User: Which surface of the target does this antibody Fv cover? The target is the small subunit of acetolactate synthase from Permianibacter, possibly just one domain.

Target: MESVMFLTVRNNEGALERLLRVTRHRGFAVQSLQVQNSRSQDIYDVTLRLTGERATENLSRQLGKLVDVMSVNAVAEPMLLRSAV

Starting design: VH: EVQLVESGGDLVKPGGSLKLSCAASGFTSSNSHMSWVRQTPDKRLEWVATIITKGDVTYYPDTVKGRFTISRDNAKNTLYLQMSSLKSEDTAMYYCTRSEYKNGYWRNYFDYWGQGTSVTVSS VL: NIMMTQSPSSLAVSAGEKVTMNCKSSQSNELAEFLKYFLAWYQQKPGQSPKLLIYWASTRASGVPDRFTGSGSGTDFTLTISSVQTEDLAVYYCHQNLFFHQSTFGGGTKLEIK

Folding the sequences together gives this model.
């Protein structure tokens, strides 16, 4: 199952590495990662495409706990898609 | 019942300062992303500040960065907007808004708006 | 630098007529497929604050009549009112917020009833 997350990440040393490590440790495969500096050079706009067998809700919470991660928006088997069906 | 009530809007001269308040009820505001959105006299809507649940991290567009500060007082369940170096283009109705963060997902729309408080910056 | 462009800027119709208004985002093609999950419509009646009407491009907020329909994908979105009522006199705004700091409203479409 594929999901996409849109993250705002503080550009701390090692921030992207920690984000990816947590993602893989939770059993998700990274299909793509796009990173762009936002208007501020100290913030990344991150788009993360994932595949995995698990619901992304727990991953979103875990990523949101990282000191580097300021917010998480996700599009996955989300309530939106289930509600629309 | 969720309610947001803004106050503190006034007539201020250019270069002046003003602090807006937004009293929240029916929910715990520290568990939500809270924003200020203004409506200029031409009826355009412009986002001007957000404070997120994590660490009270704040964001601003370039039009107000360095002049406006969003904050909250969790004991009073109240959101603030401190405005300084006010300009005539800051004249607007200022709305307090909410965005839920639920089930690991930020709900990225403003589900509740206050009634607004009017700020006029003129000589 | 995301811009939201609404058209028309205003229109006038008779009660009972169908109304369609459009919203277009300047978002990149790479992210356009996800915009619908971050696209909302707001209704602002005269003298009132904005009210959430549609979220996730097509989901009606609580209490919104079924004559209001949101649709669209990619960068192009549409709000349709199937049979306009006099109480629908309002300005309608689209809004997108794919990245939290890129919260952007369209310029609005003013609906008048003849």
């Amino acid at each position: 199952m594929e999901s996409v997350m849109f993250l705002t990440v503080r550009n701390n040393e090692g921030a992207l590495e920690r984000l990816l490590r947590v993602t893989r440790h939770r059993g998700f495969a990274v299909q793509s990662l796009q990173v762009q500096n936002s208007r501020s050079q100290d913030i990344y706009d991150v788009t993360l495409r994932l595949t995995g067998e698990r619901a992304t809700e727990n991953l979103s919470r875990q990523l949101g706990k990282l000191v580097d991660v300021m917010s998480v928006n996700a599009v996955a088997e989300p309530m939106l898609l289930r509600s629309a069906v | 019942e969720v309610q947001l009530v803004e106050s503190g809007g006034d007539l201020v001269k250019p270069g002046g300062s003003l602090k807006l308040s937004c009293a929240a009820s029916g929910f715990t505001s520290s568990n939500s992303h809270m924003s200020w959105v203004r409506q200029t006299p031409d009826k355009r809507l412009e986002w001007v500040a957000t404070i997120i649940t994590k660490g009270d991290v704040t964001y601003y567009p370039d039009t107000v960065k360095g002049r406006f500060t969003i904050s909250r007082d969790n004991a009073k369940n109240t959101l603030y907007l401190q405005m300084s170096s006010l300009k005539s283009e800051d004249t607007a109705m200022y709305y307090c808004t909410r965005s839920e963060y639920k089930n690991g997902y930020w709900r990225n729309y403003f589900d509740y708006w206050g009634q607004g408080t009017s700020v006029t910056v003129s000589s | 630098n995301i811009m939201m462009t609404q058209s028309p800027s205003s229109l006038a119709v008779s009660a009972g007529e169908k109304v369609t208004m459009n919203c277009k985002s300047s978002q990149s093609n790479e992210l356009a497929e996800f915009l619908k999950y971050f696209l909302a419509w707001y209704q602002q009646k005269p003298g009132q604050s904005p009210k959430l009407l549609i979220y996730w491009a097509s989901t009606r907020a609580s209490g919104v009549p079924d004559r209001f329909t949101g649709s669209g994908s990619g960068t192009d979105f549409t709000l349709t009112i199937s049979s306009v009522q006099t109480e629908d006199l309002a300005v309608y705004y689209c809004h997108q917020n794919l990245f939290f700091h890129q919260s952007t409203f369209g310029g609005g479409t003013k609906l008048e009833i003849k």

Expert: It covers mainly a face of strands. The light-chain loops lie over target F6, D45, R49 and V75, and the heavy-chain loops reach T8, M70 and a neighboring helix. Numbering is sequential along each chain, with no antibody scheme. All structures and binding effects here are computed, and only experiments could confirm them.

User: What happens with heavy-chain Y105S plus light-chain E30Y and Y37L?

Expert: The combination is predicted to be beneficial and becomes the working design. Heavy-chain S105 gives up tyrosine's contacts with target T56 and E57. Light-chain Y30 rests against target Q34 in place of a hydrogen bond, while L37 keeps the contacts with target V75 and L81. The pose shifts, and no single mutation can be credited.

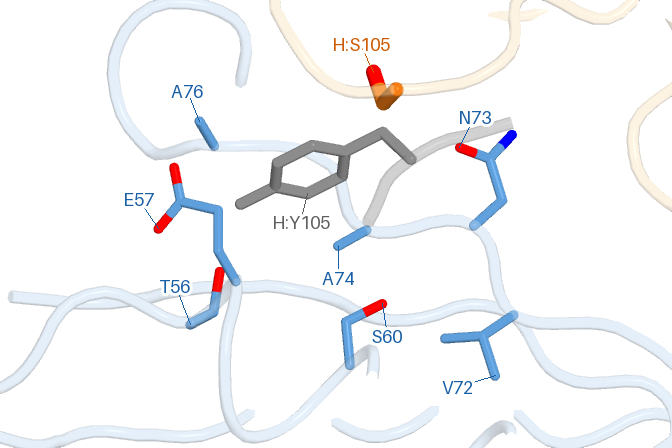
Heavy-chain Y105S near target T56, E57, N73 and A74, with the old side chain gray, the new orange and the target blue. Only one of the repeated predictions is pictured each time, with dashes for its possible hydrogen bonds; the text goes by what most predictions agree on, which may be fewer bonds.

User: And heavy-chain I52V with S105T?

Expert: This pair is computed to be unfavorable. The shorter valine loses target S71, and threonine only grazes target A74 to A76. As the binder moves, heavy-chain K54 loses hydrogen bonds to the target backbone, which may contribute.

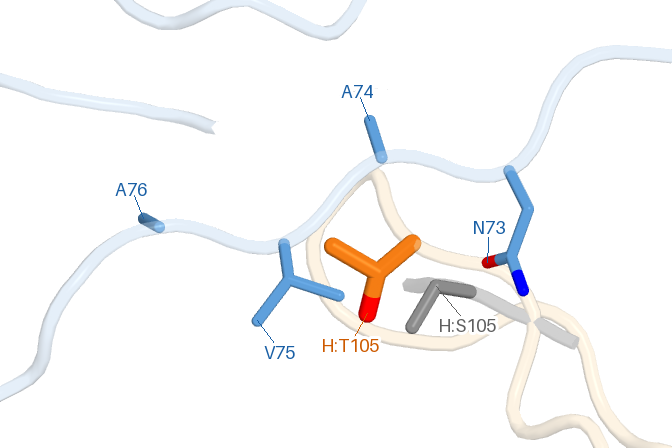
Heavy-chain S105T beside target N73, A74, V75 and A76.

User: How about heavy-chain T58I and Y59Q?

Expert: The predicted effect is neutral, so the working design stays. Isoleucine makes no lasting contact, and glutamine drops tyrosine's hydrogen bonds to target T8 and S71. In the shifted pose, a salt bridge from heavy-chain D56 to target R10 may compensate.

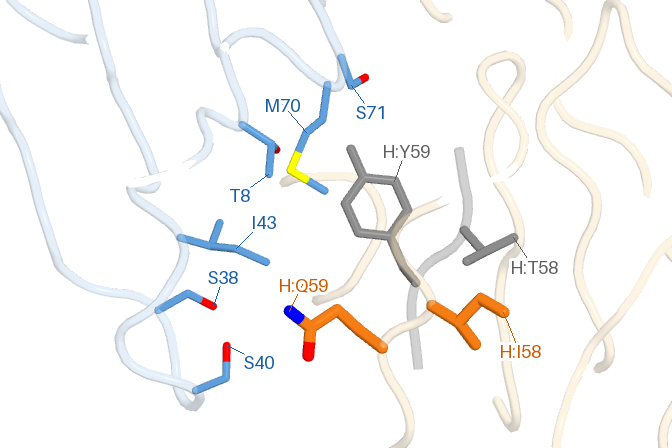
Heavy-chain T58I and Y59Q with target T8, S38, S40, M70 and S71.

User: What about heavy-chain W106F with light-chain F99Y?

Expert: That design is predicted to be strongly deleterious. Either ring at heavy-chain 106 only brushes target N73, while light-chain Y99 adds hydrogen bonds to target V46 and T47. Those contacts don't explain the result, though the pose changes and heavy-chain K54 loses backbone bonds.

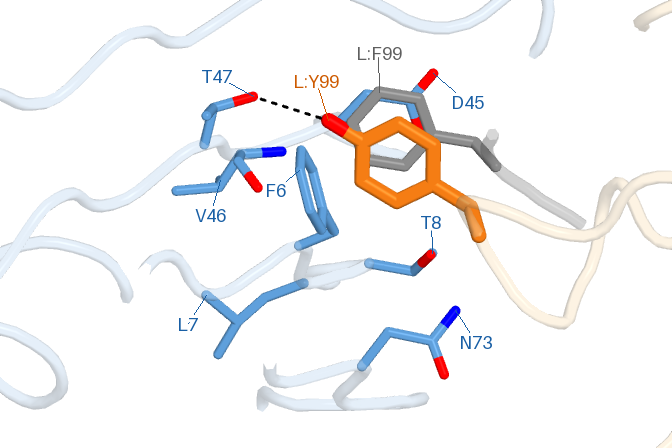
Light-chain F99Y among target F6, L7, D45, V46 and T47.

User: How do heavy-chain I52L and light-chain F34Y fare?

Expert: They are computed to be favorable, and both enter the working design. Heavy-chain L52 sits more loosely against target S71. Light-chain Y34 keeps target V4 and F6, trading R49 and L80 for T47. A new hydrogen bond from heavy-chain N108 to target N73 may help offset lost heavy-chain K54 bonds.

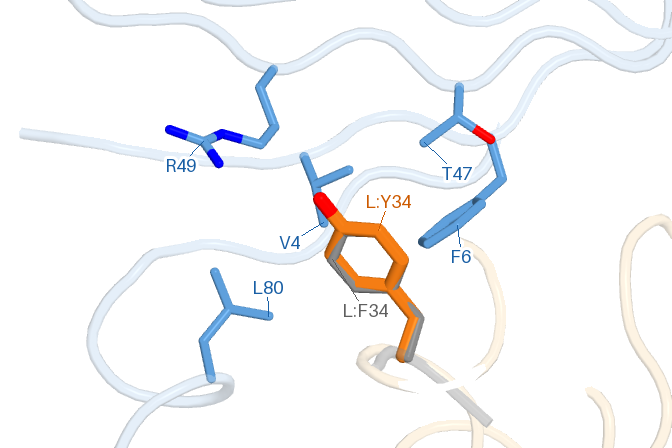
Light-chain F34Y with target V4, F6, T47, R49 and L80.

User: What do heavy-chain V57P and N103G do with light-chain Q102L?

Expert: Together they are predicted to be beneficial, and all are carried forward. Valine met only target M70, whereas proline also reaches T8 and I43, perhaps steadying its loop too. Glycine skims the target helix, and leucine gives up a hydrogen bond to target D45. The binder resettles with heavy-chain H33 hydrogen-bonded to target S71. The individual contributions can't be separated.

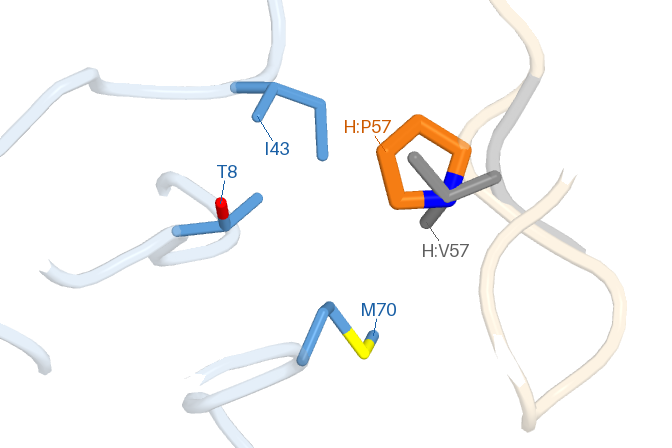
Heavy-chain V57P near target T8, I43 and M70, with the old binder laid onto the new pose.

User: Suppose we add heavy-chain D56T with light-chain Y34I and F100L?

Expert: The computed result is very unfavorable. Threonine cannot keep the salt bridge to target R10. Light-chain Y34, which in the working design spans target V4, F6 and T47 and hydrogen-bonds to R49, gives way to an isoleucine touching only F6. Light-chain 100 stays marginal, so the other changes seem likelier causes.

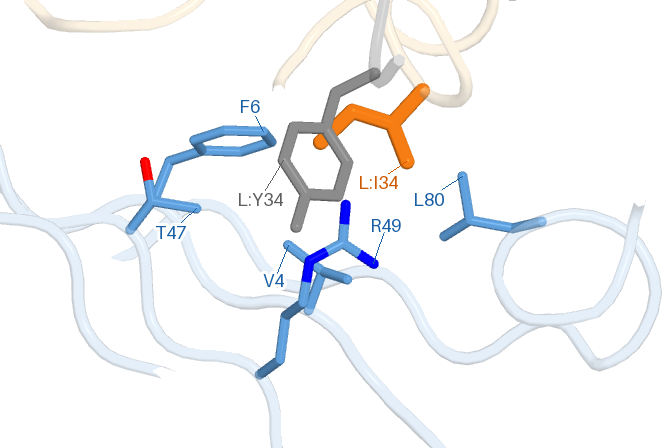
Light-chain Y34I with target V4, F6, T47 and R49.

User: And heavy-chain G104Y with light-chain F99K and H101E?

Expert: These are predicted to be highly deleterious. Tyrosine lies along the target helix but loses glycine's backbone bond to S60. Lysine abandons target F6, L7 and V46. Glutamate puts a negative charge beside target D45, where histidine made a hydrogen bond, so repulsion is plausible.

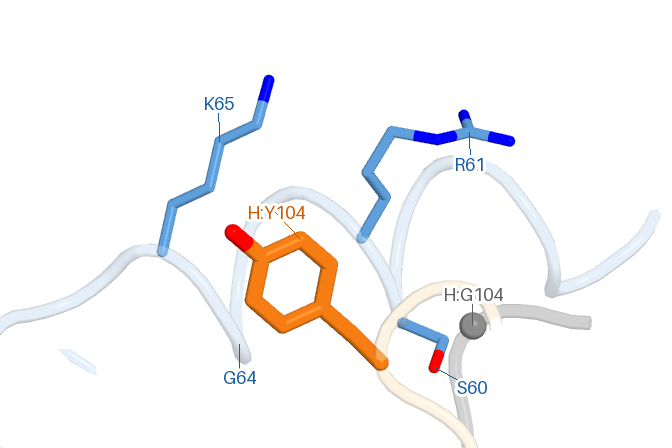
Heavy-chain G104Y beside target S60, R61, G64 and K65.

User: What about light-chain Y30D and F99L?

Expert: The pair is computed to be unfavorable. Aspartate loses tyrosine's contact with target Q34 and Q36. Leucine retains target F6 and D45 but not L7 or V46, suggesting it fills this site less well than phenylalanine.

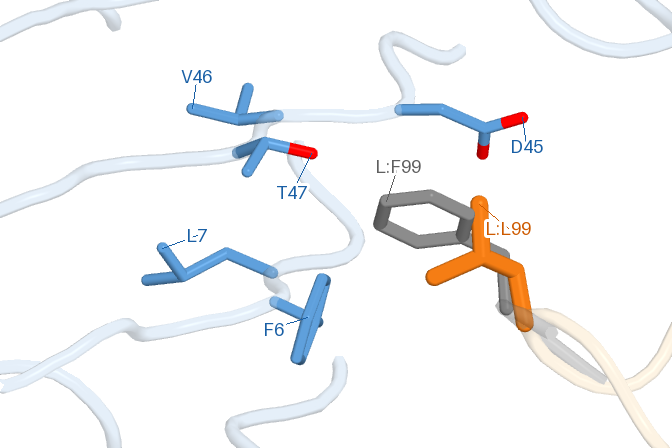
Light-chain F99L with target F6, L7, D45 and V46.

User: How do light-chain Y30F and F38I compare?

Expert: They are predicted to be neutral and are not kept. Phenylalanine still covers target Q34, though not Q36, so the hydroxyl looks dispensable. Isoleucine has only a faint contact with target F6, but light-chain L98 moves against that residue, possibly making up the difference.

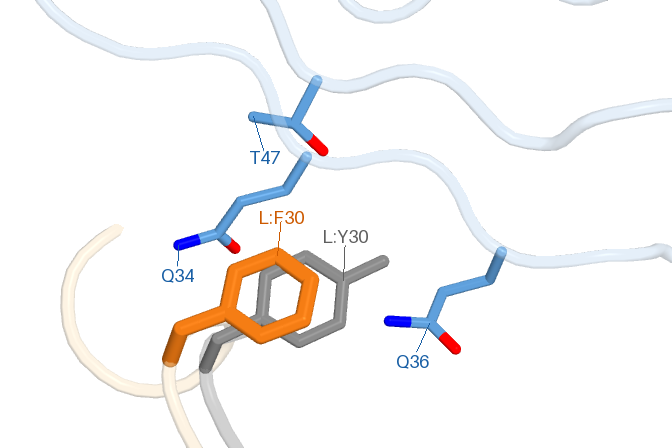
Light-chain Y30F near target Q34, Q36 and T47.

User: What follows from heavy-chain K54E, G103S and R107T?

Expert: A strongly unfavorable change is computed. In the working design, lysine hydrogen-bonds to the backbone of target V69 and leans on M70. Glutamate does neither, and cannot donate that bond. The other positions touch little before or after, but the pose shifts and heavy-chain H33 leaves target S71.

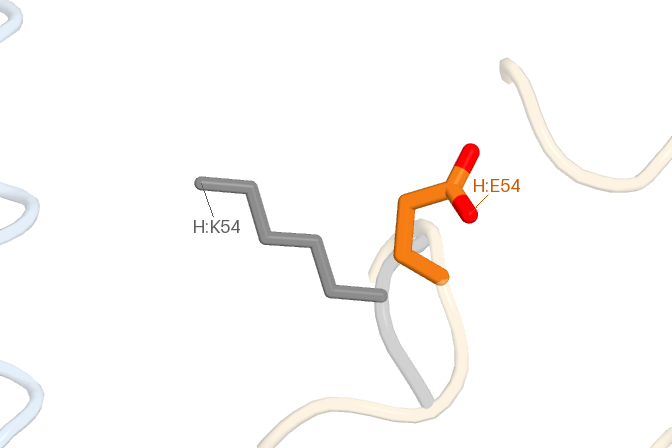
Heavy-chain K54E, with the old binder laid onto the new pose and no target residue close enough to draw.

User: And heavy-chain K54L with Y101R?

Expert: This design is predicted to be markedly deleterious. Leucine also loses target V69 and M70, and arginine replaces a glancing contact with a positive charge near target R61. Either could drive the accompanying shift in pose.

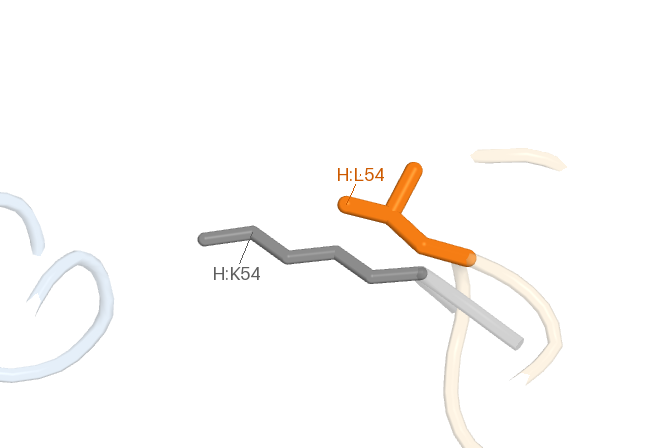
Heavy-chain K54L, with the old binder laid onto the new pose and no target residue within drawing range.

User: How about heavy-chain H33L, D56M and S105V?

Expert: The set is computed to be very unfavorable. Each mutation removes a polar link to the target: histidine's bond to S71, aspartate's salt bridge to R10, and serine's bond to the A74 backbone. The hydrophobic replacements make little or no contact, and the binder moves.

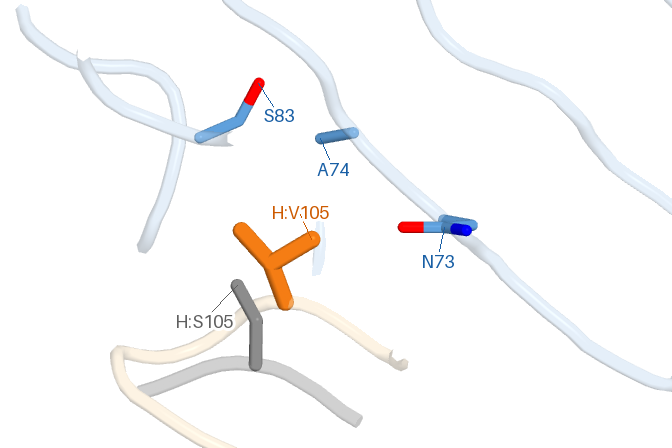
Heavy-chain S105V near target N73, A74 and S83.

User: What about heavy-chain H33Y with light-chain F38M?

Expert: The prediction is strongly deleterious. Tyrosine still meets target S71 but without histidine's hydrogen bond, and methionine loses target F6. Heavy-chain L52 and P57 also come away from target T8, perhaps because the larger ring crowds this area.

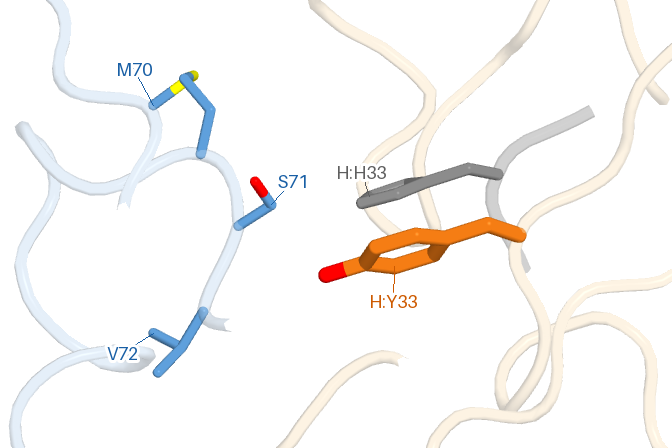
Heavy-chain H33Y beside target M70, S71 and V72.

User: And heavy-chain H33F and T53V with light-chain L31E?

Expert: That combination is computed to be highly unfavorable. Phenylalanine likewise touches target S71 without bonding to it, and valine loses a slight contact with target M70. Glutamate gains a salt bridge to target R49, apparently too little to offset heavy-chain losses at target T8 and R10.

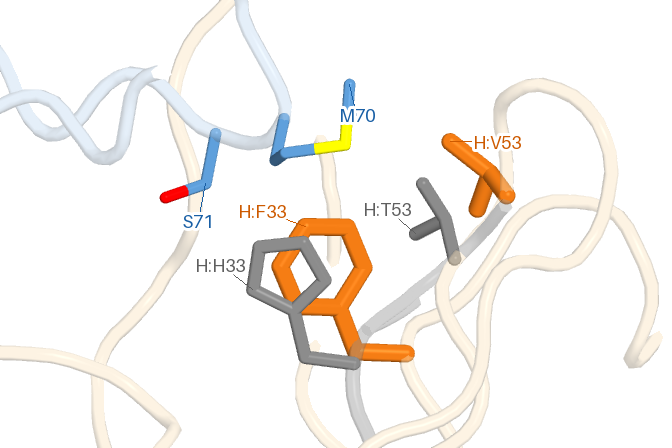
Heavy-chain H33F and T53V with target M70 and S71.

User: What happens with heavy-chain K54Y and light-chain Y34H?

Expert: They are predicted to be severely deleterious. Tyrosine keeps neither of lysine's contacts, with target V69 and M70. Histidine holds target V4 and F6 but loses T47 and the bond to R49, plausibly because it is shorter.

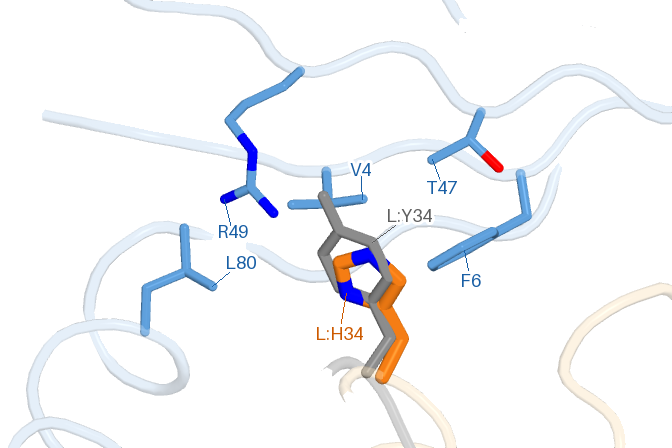
Light-chain Y34H with target V4, F6, T47 and R49.

User: Which design is best overall?

Expert: The working design, with heavy-chain I52L, V57P, N103G and Y105S and light-chain E30Y, F34Y, Y37L and Q102L. Its predicted binding is far better than the starting design's, and its interface is modelled with confidence.

Final design: VH: EVQLVESGGDLVKPGGSLKLSCAASGFTSSNSHMSWVRQTPDKRLEWVATILTKGDPTYYPDTVKGRFTISRDNAKNTLYLQMSSLKSEDTAMYYCTRSEYKGGSWRNYFDYWGQGTSVTVSS VL: NIMMTQSPSSLAVSAGEKVTMNCKSSQSNYLAEYLKLFLAWYQQKPGQSPKLLIYWASTRASGVPDRFTGSGSGTDFTLTISSVQTEDLAVYYCHQNLFFHLSTFGGGTKLEIK

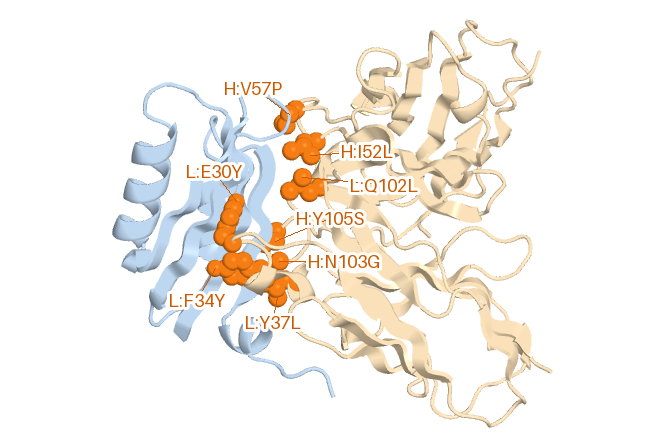
The final complex, with the target pale blue, the binder pale orange and side chains that differ from the start as orange spheres.

User: What does this target want from a binder?

Expert: The predictions favor aromatic and hydrophobic cover around target F6, from light-chain Y34, L37, F38 and F99, with a ring at light-chain 30 over target Q34. Heavy-chain L52 and P57 cover target T8 and M70, and W106 lies on S71 and V72.

They also favor well-placed polar groups. Heavy-chain H33 bonds to target S71, K54 to the V69 backbone, G104 to S60 and the small S105 to the A74 backbone, while D56 pairs with R10. Light-chain E33 and Y34 engage target R49, and H101 bonds to D45.

They disfavor like charges beside target D45 or R61, smaller side chains at light-chain 34, and replacing heavy-chain H33, K54 or D56 or light-chain F99, even where the substitute adds hydrogen bonds. Because the mutations always come in groups, each preference at a single position remains an inference.